Interviewer: What surface of the target does this antibody Fv cover?

Designer: It lies across several strands and adjoining loops of an isochorismatase from Burkholderiaceae, where hydrophobic side chains sit among charged and polar ones. All the structures and binding effects we discuss are computed, not measured.

Interviewer: The target sequence is: MNRVTPIQHSPYTVSVYPIEQEPGLWFATYMIAEYRNGAERIVANVAMRHDTHRSEARARQAARRAGEHAAARLRQQ

The starting Fv, numbered sequentially along each chain, is: VH: QVQLVQSGAEVKKPGSSVKVSCKASGGTFSRRWLHWVRQAPGQGLEWIGRIYPGLGKTNYNQKFKGRATITADKSTSTAYMELSSLRSEDTAVYYCARVGYGVDVELDYWGQGTLVTVSS VL: QIQLTQSPSSLSASVGDRVTITCSASSLIPFVYWYQQKPGKAPKAWIYYTDKLESGVPSRFSGSGSGTDYTLTISSLQPEDFATYYCQQNIQLPITFGGGTKVEIK

The two are predicted to dock like this:
């Protein structure tokens, strides 16, 4: 089948919000926004309080990975 | 059981400095963020900055343009906030506040407040 | 920095009224905190993570919202609830508060 299927844009965007609980101890929240019919709504908001990291960058990376994994599952529903 | 007791009210002239103290008791001092927040008469709350006393790490609201200095003395469990080059608009109640226990960083414990009046 | 805009700035209500206070953020945030302050007193932590009540907060209080729009609701106002309420974000430094909503007796 060489016919290109209609382009399907991902309706889900992942945002991450790191928090420094103490110096050198970070966790992050991921949030998933759904964009549908010109409207945006929040469909997930997960604070990863038990997944702490020594840097902001690592906490962001962990939350982004988890959020993108969750968004991928939403796309498959 | 955490208590934050602040120094008494002060009257200052424009251009001078004030140093407010906040003595903590009944808990860990060095391992929790301690914040300074002010409130001008009839106005809302304004964040000045914070310190982690065990490491001396600070963050400041840029609005204060280096006029604010936050320090801590672990041996006396006392935090300090010094504000220099005082102006009349710096008249406010100054609060210290500490984050609670757990992973959250909300401001659970507050001192009684210190009124600083700047007038000529 | 993230600005929080509270509305209304003040309101008058009677005991037993349902009261709703709003907090709008200038950008998407995952949650807010709410504080109650009575005249001459320090603020008290009241609601955390948008909708979770601090210990000792009566069940007539609730919080809701997501993204940029958040609310604090009192289902049946009591005499001890007359105070000023502030929302707060700590997602991005500097920490910022809403301008406050003063709830007064009618």
């Amino acid at each position: 089948m060489n016919r290109v299927t209609p382009i399907q844009h991902s309706p889900y965007t992942v945002s991450v919000y790191p928090i420094e609980q103490e110096p050198g101890l970070w966790f992050a929240t991921y949030m998933i926004a759904e964009y549908r019919n010109g409207a945006e709504r929040i469909v997930a908001n997960v604070a990863m309080r038990h997944d702490t990291h020594r840097s902001e960058a690592r906490a962001r990376q962990a939350a982004r990975r988890a959020g993108e994994h969750a968004a991928a599952r939403l796309r498959q529903q | 059981q955490v208590q934050l007791v602040q120094s008494g009210a002060e009257v200052k002239k424009p251009g001078s400095s004030v140093k407010v103290s906040c003595k903590a008791s009944g808990g860990t001092f060095s391992r929790r963020w301690l914040h300074w927040v002010r409130q001008a008469p009839g106005q809302g709350l304004e964040w000045i900055g914070r310190i982690y006393p065990g490491l001396g790490k600070t963050n400041y609201n840029q609005k204060f343009k280096g006029r604010a200095t936050i320090t801590a003395d672990k041996s006396t469990s006392t935090a300090y906030m010094e504000l220099s080059s005082l102006r009349s608009e710096d008249t406010a109640v100054y609060y210290c506040a500490r984050v609670g226990y757990g992973v959250d960083v909300e401001l659970d414990y507050w001192g009684q407040g210190t009124l600083v009046t700047v007038s000529s | 920095q993230i600005q929080l805009t509270q509305s209304p700035s003040s309101l008058s209500a009677s005991v037993g009224d349902r009261v709703t206070i709003t907090c709008s953020a200038s950008s998407l945030i995952p949650f807010v905190y709410w504080y109650q302050q009575k005249p001459g007193k320090a603020p008290k932590a009241w609601i955390y993570y948008t909708d979770k009540l601090e210990s000792g907060v009566p069940s007539r209080f609730s919080g809701s919202g997501s993204g940029t729009d958040y609310t604090l609701t009192i289902s049946s106002l009591q005499p001890e609830d007359f105070a000023t309420y502030y929302c707060q974000q700590n997602i991005q430094l500097p920490i910022t508060f809403g301008g406050g909503t003063k709830v007064e007796i009618k």

What does heavy-chain V105L, in CDR-H3, do?

Designer: Predicted affinity rises, and this mutant becomes the running best. Valine rests against target Ile19, while leucine keeps that contact and also reaches target Gln21. The longer side chain probably fills the space between them better.

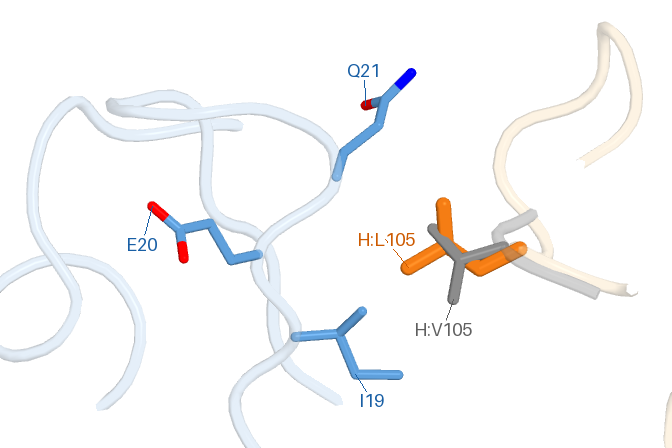
Heavy-chain V105L is shown near target Ile19 and Gln21, with the old side chain gray, the new one orange and target residues blue. These views use one predicted model apiece and draw its polar contacts as dashes; the description keeps to bonds found in a majority of the models.

Interviewer: And the same substitution nearby, heavy-chain V103L?

Designer: The score is about level, so valine stays. Valine touches target Gln21 and Arg49, whereas leucine meets only Arg49. Here the extra length finds no new partner.

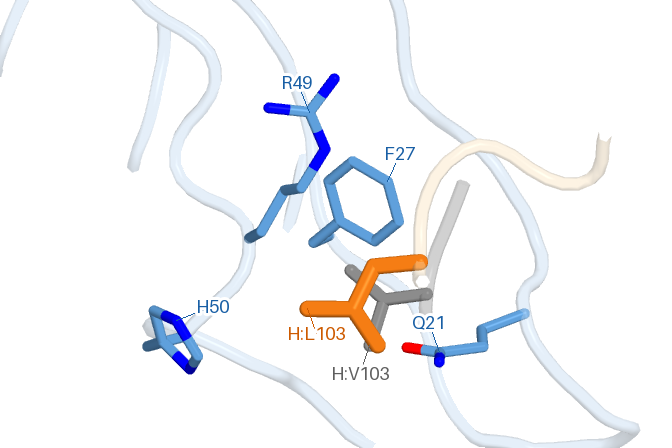
Heavy-chain V103L is shown with target Gln21 and Arg49.

Interviewer: What about heavy-chain L105F?

Designer: It is a far poorer predicted binder, and leucine stays. Phenylalanine keeps target Ile19 and Gln21 and adds target Phe27, but heavy-chain Trp33 loses its packing against target Glu20. The ring may be bulky enough to disturb neighboring contacts.

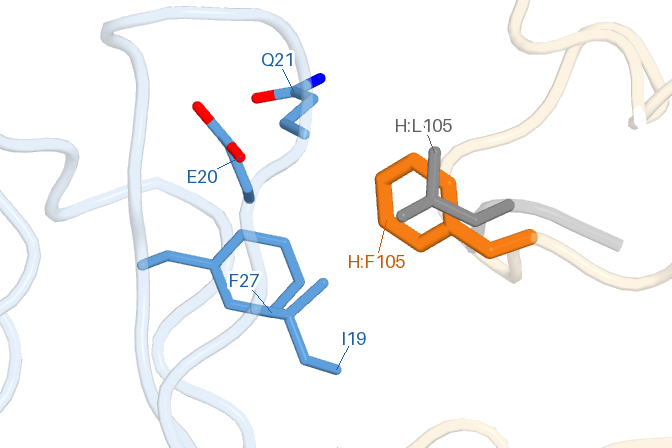
Heavy-chain L105F appears among target Ile19, Glu20, Gln21 and Phe27.

Interviewer: How do light-chain P30M and F31V fare together in CDR-L1?

Designer: Predicted affinity falls sharply, and neither is kept. Light-chain Pro30 sits against target Tyr17 and Thr29, with a backbone hydrogen bond to target Asn45, while light-chain Phe31 only grazes target Ile19. The mutant cannot be placed reliably, so its contacts are unknown, and the two effects cannot be separated.

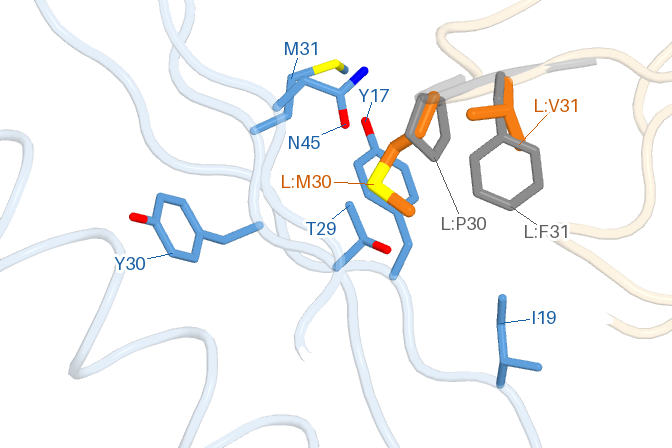
Light-chain P30M and F31V are laid onto the earlier pose near target Tyr17, Ile19 and Thr29.

Interviewer: What happens with heavy-chain Y52F, in CDR-H2?

Designer: Predicted affinity is essentially unchanged, and the running best stands. Both rings lie against target Glu22 and Pro23, but only tyrosine hydrogen-bonds to Glu22. That bond seems to add little, perhaps because water serves the glutamate equally well.

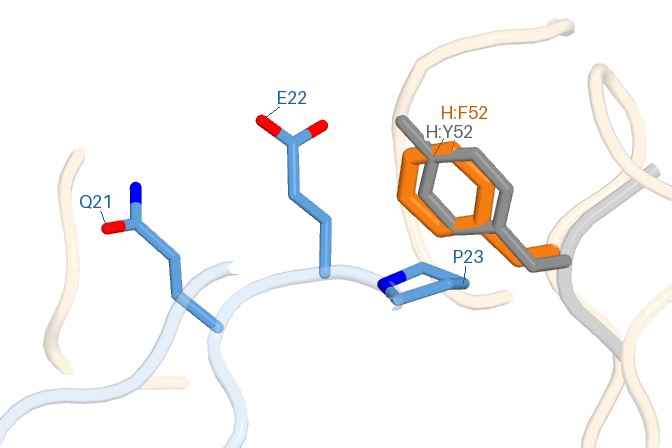
Heavy-chain Y52F is drawn beside target Glu22 and Pro23.

Interviewer: And heavy-chain L55I with light-chain I91W?

Designer: That mutant is far inferior by the score and is set aside. Heavy-chain Leu55 normally contacts target Pro23, and light-chain Ile91, in CDR-L3, contacts target Tyr17. Tryptophan might crowd its site, or isoleucine's branching might fit badly, but there is no dependable pose to decide.

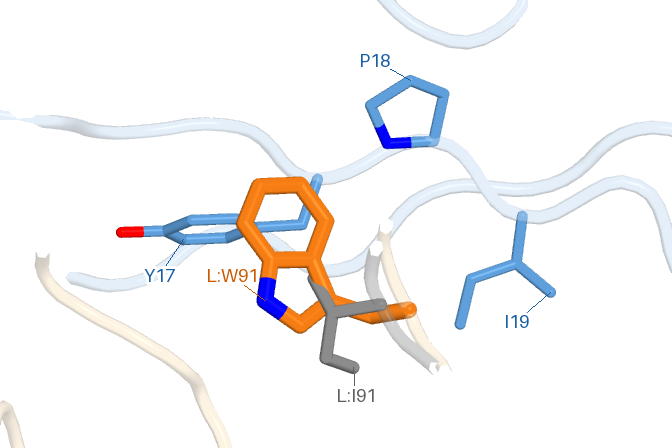
Light-chain I91W is shown with target Tyr17, Pro18 and Ile19.

Interviewer: What does light-chain P30T do alone?

Designer: Predicted affinity falls steeply, so proline stays. The binding arrangement becomes too uncertain to tell whether the contacts with target Tyr17, Thr29 and Asn45 survive. Proline's ring plausibly supplies both a nonpolar surface and a backbone restraint that threonine lacks.

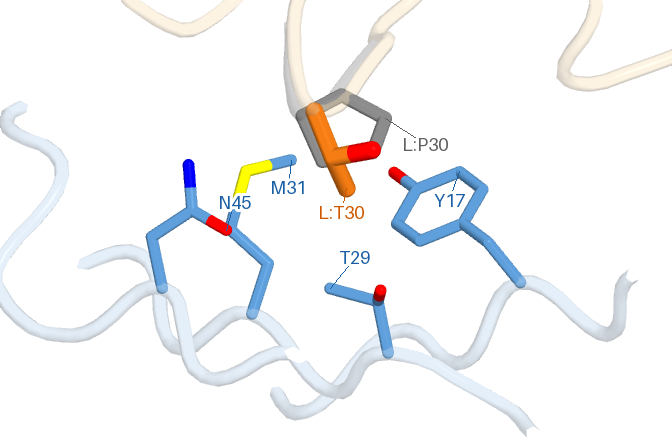
Light-chain P30T is laid onto the earlier pose beside target Tyr17, Thr29 and Asn45.

Interviewer: How about heavy-chain W33Y and L105D?

Designer: They make a much poorer predicted binder, and both are dropped. Heavy-chain Trp33, in CDR-H1, hydrogen-bonds to the backbone of target Glu20 and Gln21 and lies along the stretch leading to Pro23. Tyrosine may not reproduce that geometry, and aspartate would put a charge where leucine meets target Ile19. Both explanations are inferences, since the mutant has no trustworthy pose.

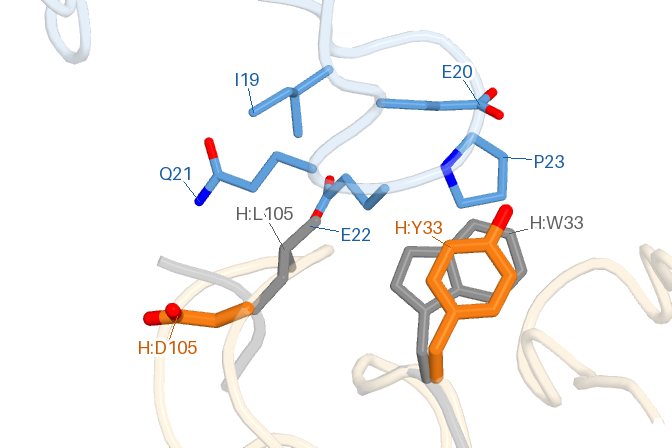
Heavy-chain W33Y and L105D are laid onto the earlier pose along target Ile19 through Pro23.

Interviewer: What comes of light-chain I91V?

Designer: It is superior by the score and joins heavy-chain V105L in the running best. Both side chains touch target Tyr17, so the contacts do not explain the gain. The smaller valine may simply fit more comfortably beside the ring.

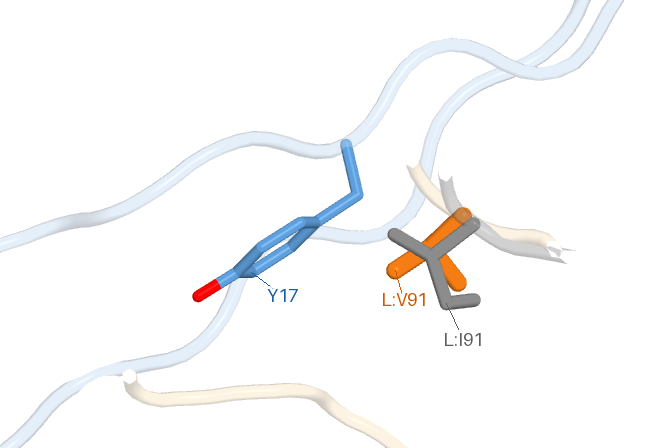
Light-chain I91V appears next to target Tyr17.

Interviewer: And heavy-chain Y52F combined with heavy-chain V103P?

Designer: Predicted affinity rises, and both are carried forward. Phenylalanine again keeps target Glu22 and Pro23 without the hydrogen bond, while proline gives up target Gln21 but stays against target Arg49. That arginine gains a salt bridge with heavy-chain Asp104 and loses a hydrogen bond with light-chain Tyr49. Proline may shape CDR-H3 to favor the charge pair. The earlier neutral result for Y52F fits that reading, although V103P is not isolated here.

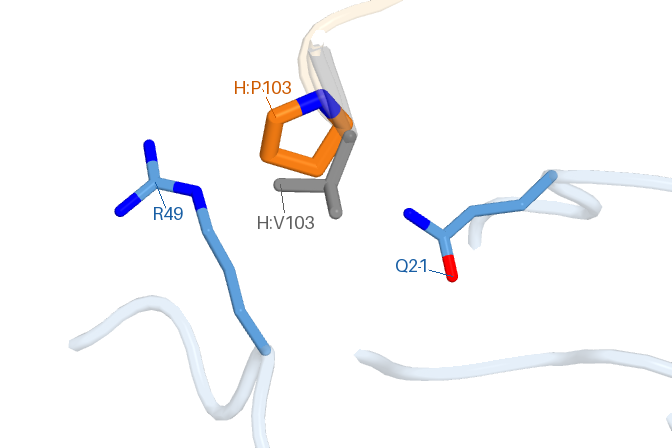
Heavy-chain V103P is shown with target Gln21 and Arg49.

Interviewer: What is the effect of heavy-chain W33L?

Designer: The mutant is far inferior by the score, so tryptophan stays. Leucine only brushes target Glu20 and Gln21, and its side chain cannot hydrogen-bond to their backbone. The contacts with target Glu22 and Pro23 disappear, and heavy-chain Leu105 loses target Ile19. This suggests the broad indole ring anchors the region.

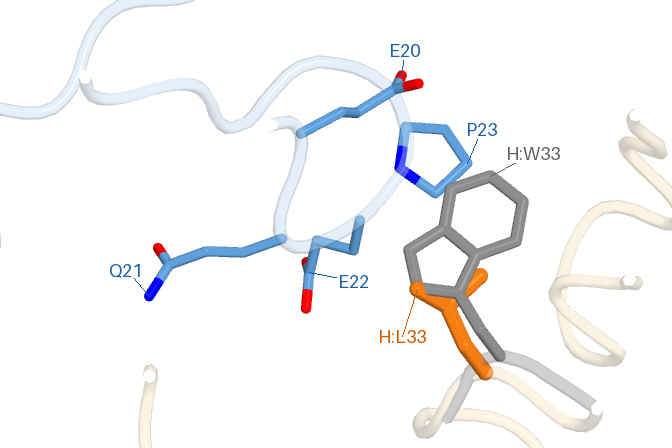
Heavy-chain W33L is drawn along target Glu20 through Pro23.

Interviewer: In the same loop, what about heavy-chain R31S?

Designer: Predicted affinity holds about steady, and the mutation is not adopted. Arginine and serine each make only marginal contact with target Glu22, so the positive charge apparently contributes little.

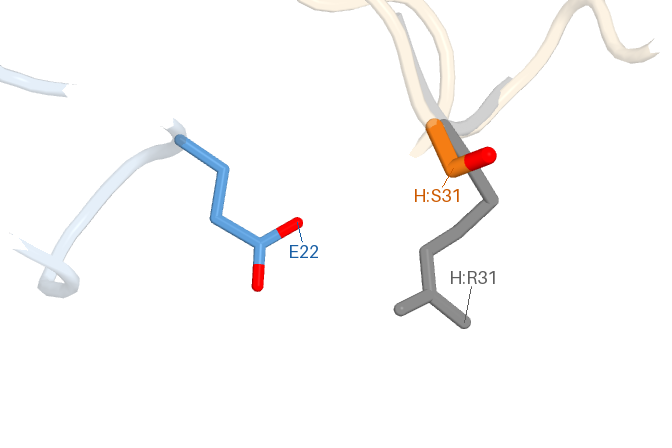
Heavy-chain R31S is shown near target Glu22.

Interviewer: How do heavy-chain F52I and L55S compare with the running best?

Designer: They give a far poorer predicted binder, and neither is retained. The binder's phenylalanine and leucine both meet target Pro23, and the ring also covers target Glu22. Smaller side chains, one of them polar, could undo that nonpolar cradle, but no reliable placement shows it.

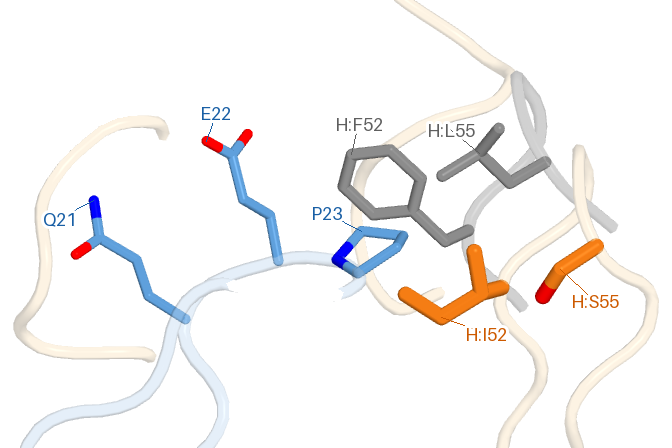
Heavy-chain F52I and L55S appear with target Glu22 and Pro23.

Interviewer: And heavy-chain R31K?

Designer: It roughly ties with the running best, so arginine remains. Lysine keeps the charge and, like arginine, merely skims target Glu22. Taken with serine, it points to a tolerant position at the rim.

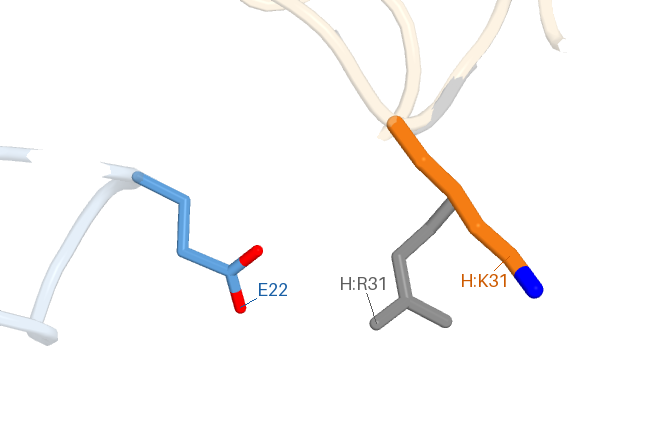
Heavy-chain R31K is drawn near target Glu22.

Interviewer: What follows from heavy-chain L55W with light-chain L28Y?

Designer: Predicted affinity falls, and both leucines stay. Tryptophan still touches target Pro23. In CDR-L1, tyrosine keeps the backbone hydrogen bond to target Tyr17 and the contact with target Met31, adds target Ile42, and trades packing against target Glu40 for a hydrogen bond. These contacts do not account for the decline, though added bulk might cause strain.

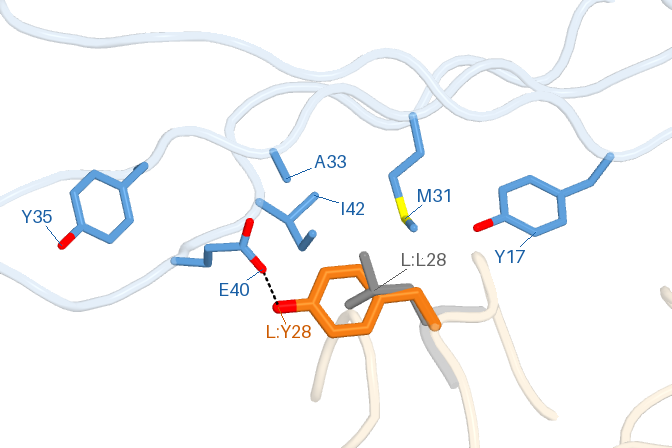
Light-chain L28Y is shown among target Tyr17, Met31, Glu40 and Ile42.

Interviewer: What about heavy-chain L105I with light-chain P30E?

Designer: By the score it is greatly inferior, and the running best stands. Its pose is unresolved, so I cannot say what replaces leucine's contacts with target Ile19 and Gln21, or proline's with target Tyr17 and Thr29. Losing proline is a plausible cause given P30T, but isoleucine may contribute too.

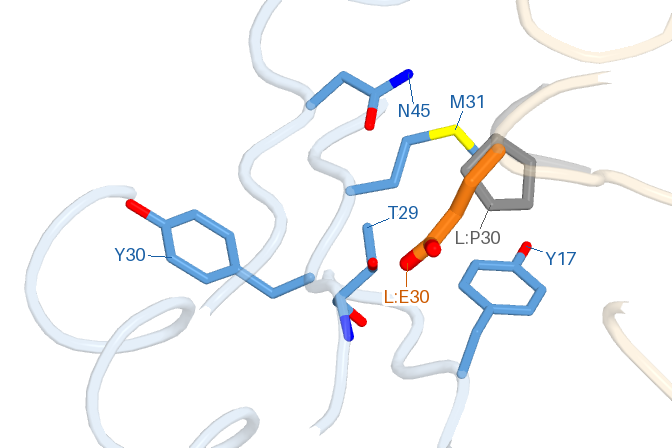
Light-chain P30E is laid onto the earlier pose near target Tyr17, Thr29 and Asn45.

Interviewer: How do light-chain L28V and Y49Q fare?

Designer: This is a poorer predicted binder and is not kept. Valine preserves the backbone bond to target Tyr17 and still touches target Met31, as light-chain Pro30 now does, but it loses target Glu40. In CDR-L2, glutamine hydrogen-bonds to target Arg49 where tyrosine lay against it. Lost packing at either site may outweigh the new contacts.

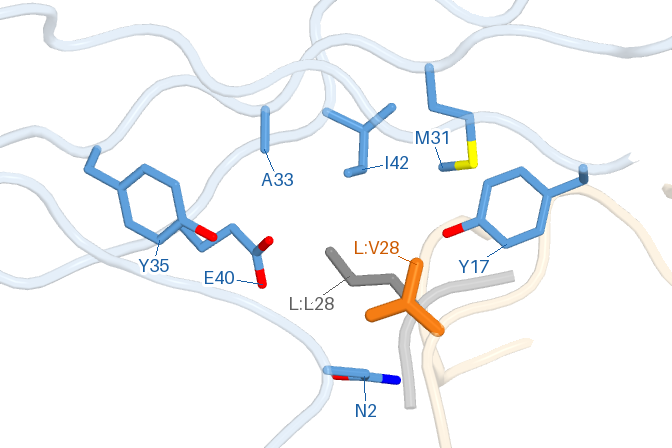
Light-chain L28V appears with target Tyr17, Met31 and Glu40.

Interviewer: And heavy-chain P103S with light-chain Y49E?

Designer: Predicted affinity falls a long way, and both are discarded. Proline and tyrosine each rest against target Arg49. Glutamate forms a salt bridge with it instead, but serine makes no consistent target contact, and heavy-chain Leu105 loses target Gln21. The new charge pair apparently cannot make up for the lost packing and a possibly looser loop.

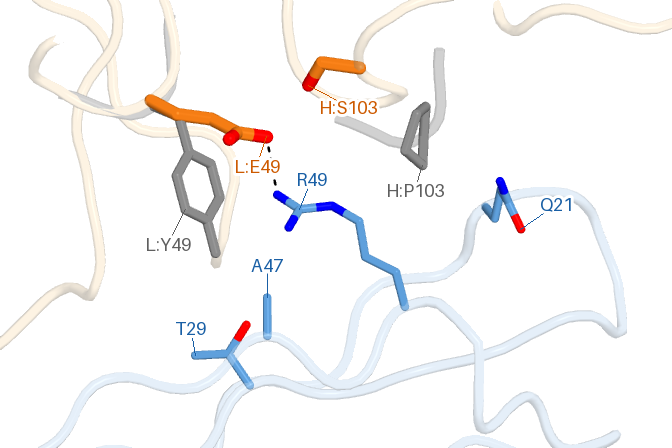
Heavy-chain P103S and light-chain Y49E are shown with target Gln21 and Arg49.

Interviewer: Which design ranks highest overall?

Designer: The one carrying heavy-chain Y52F, V103P and V105L with light-chain I91V. It is far superior to the start by the score, although confidence in its modelled interface is only moderate.

Its sequence is: VH: QVQLVQSGAEVKKPGSSVKVSCKASGGTFSRRWLHWVRQAPGQGLEWIGRIFPGLGKTNYNQKFKGRATITADKSTSTAYMELSSLRSEDTAVYYCARVGYGPDLELDYWGQGTLVTVSS VL: QIQLTQSPSSLSASVGDRVTITCSASSLIPFVYWYQQKPGKAPKAWIYYTDKLESGVPSRFSGSGSGTDYTLTISSLQPEDFATYYCQQNVQLPITFGGGTKVEIK

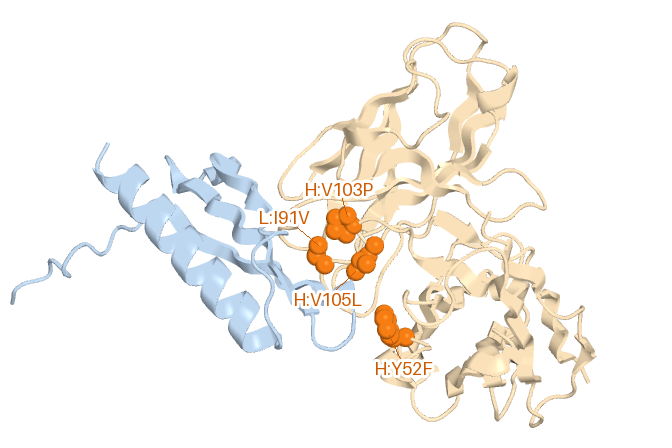
The whole final complex is shown with the target pale blue, the binder pale orange and side chains that differ from the start as orange spheres.

Interviewer: What does this target want from a binder?

Designer: Along target Glu20 through Pro23, the predictions favor heavy-chain Trp33 for its broad ring and hydrogen bonding, an aromatic at heavy-chain 52 with the hydroxyl optional, and heavy-chain Leu55, though that leucine changes only in paired mutations. Heavy-chain Arg50 and Lys57 form salt bridges with target Glu20, but no mutant tests their value.

Around target Tyr17 and Ile19, they favor nonpolar side chains of closely matched size: light-chain Pro30 and Val91, and heavy-chain Leu105, where valine seems too short and phenylalanine too large. Light-chain Leu28 also looks worth keeping, on evidence from pairs. At target Arg49, the favored arrangement combines packing from heavy-chain Pro103 and light-chain Tyr49 with the negative charge of heavy-chain Asp104.

Heavy-chain 31 tolerates serine or lysine. The predictions argue against replacing heavy-chain Trp33 or light-chain Pro30, adding large rings merely to gain contacts, and trading established packing for polar or charged groups.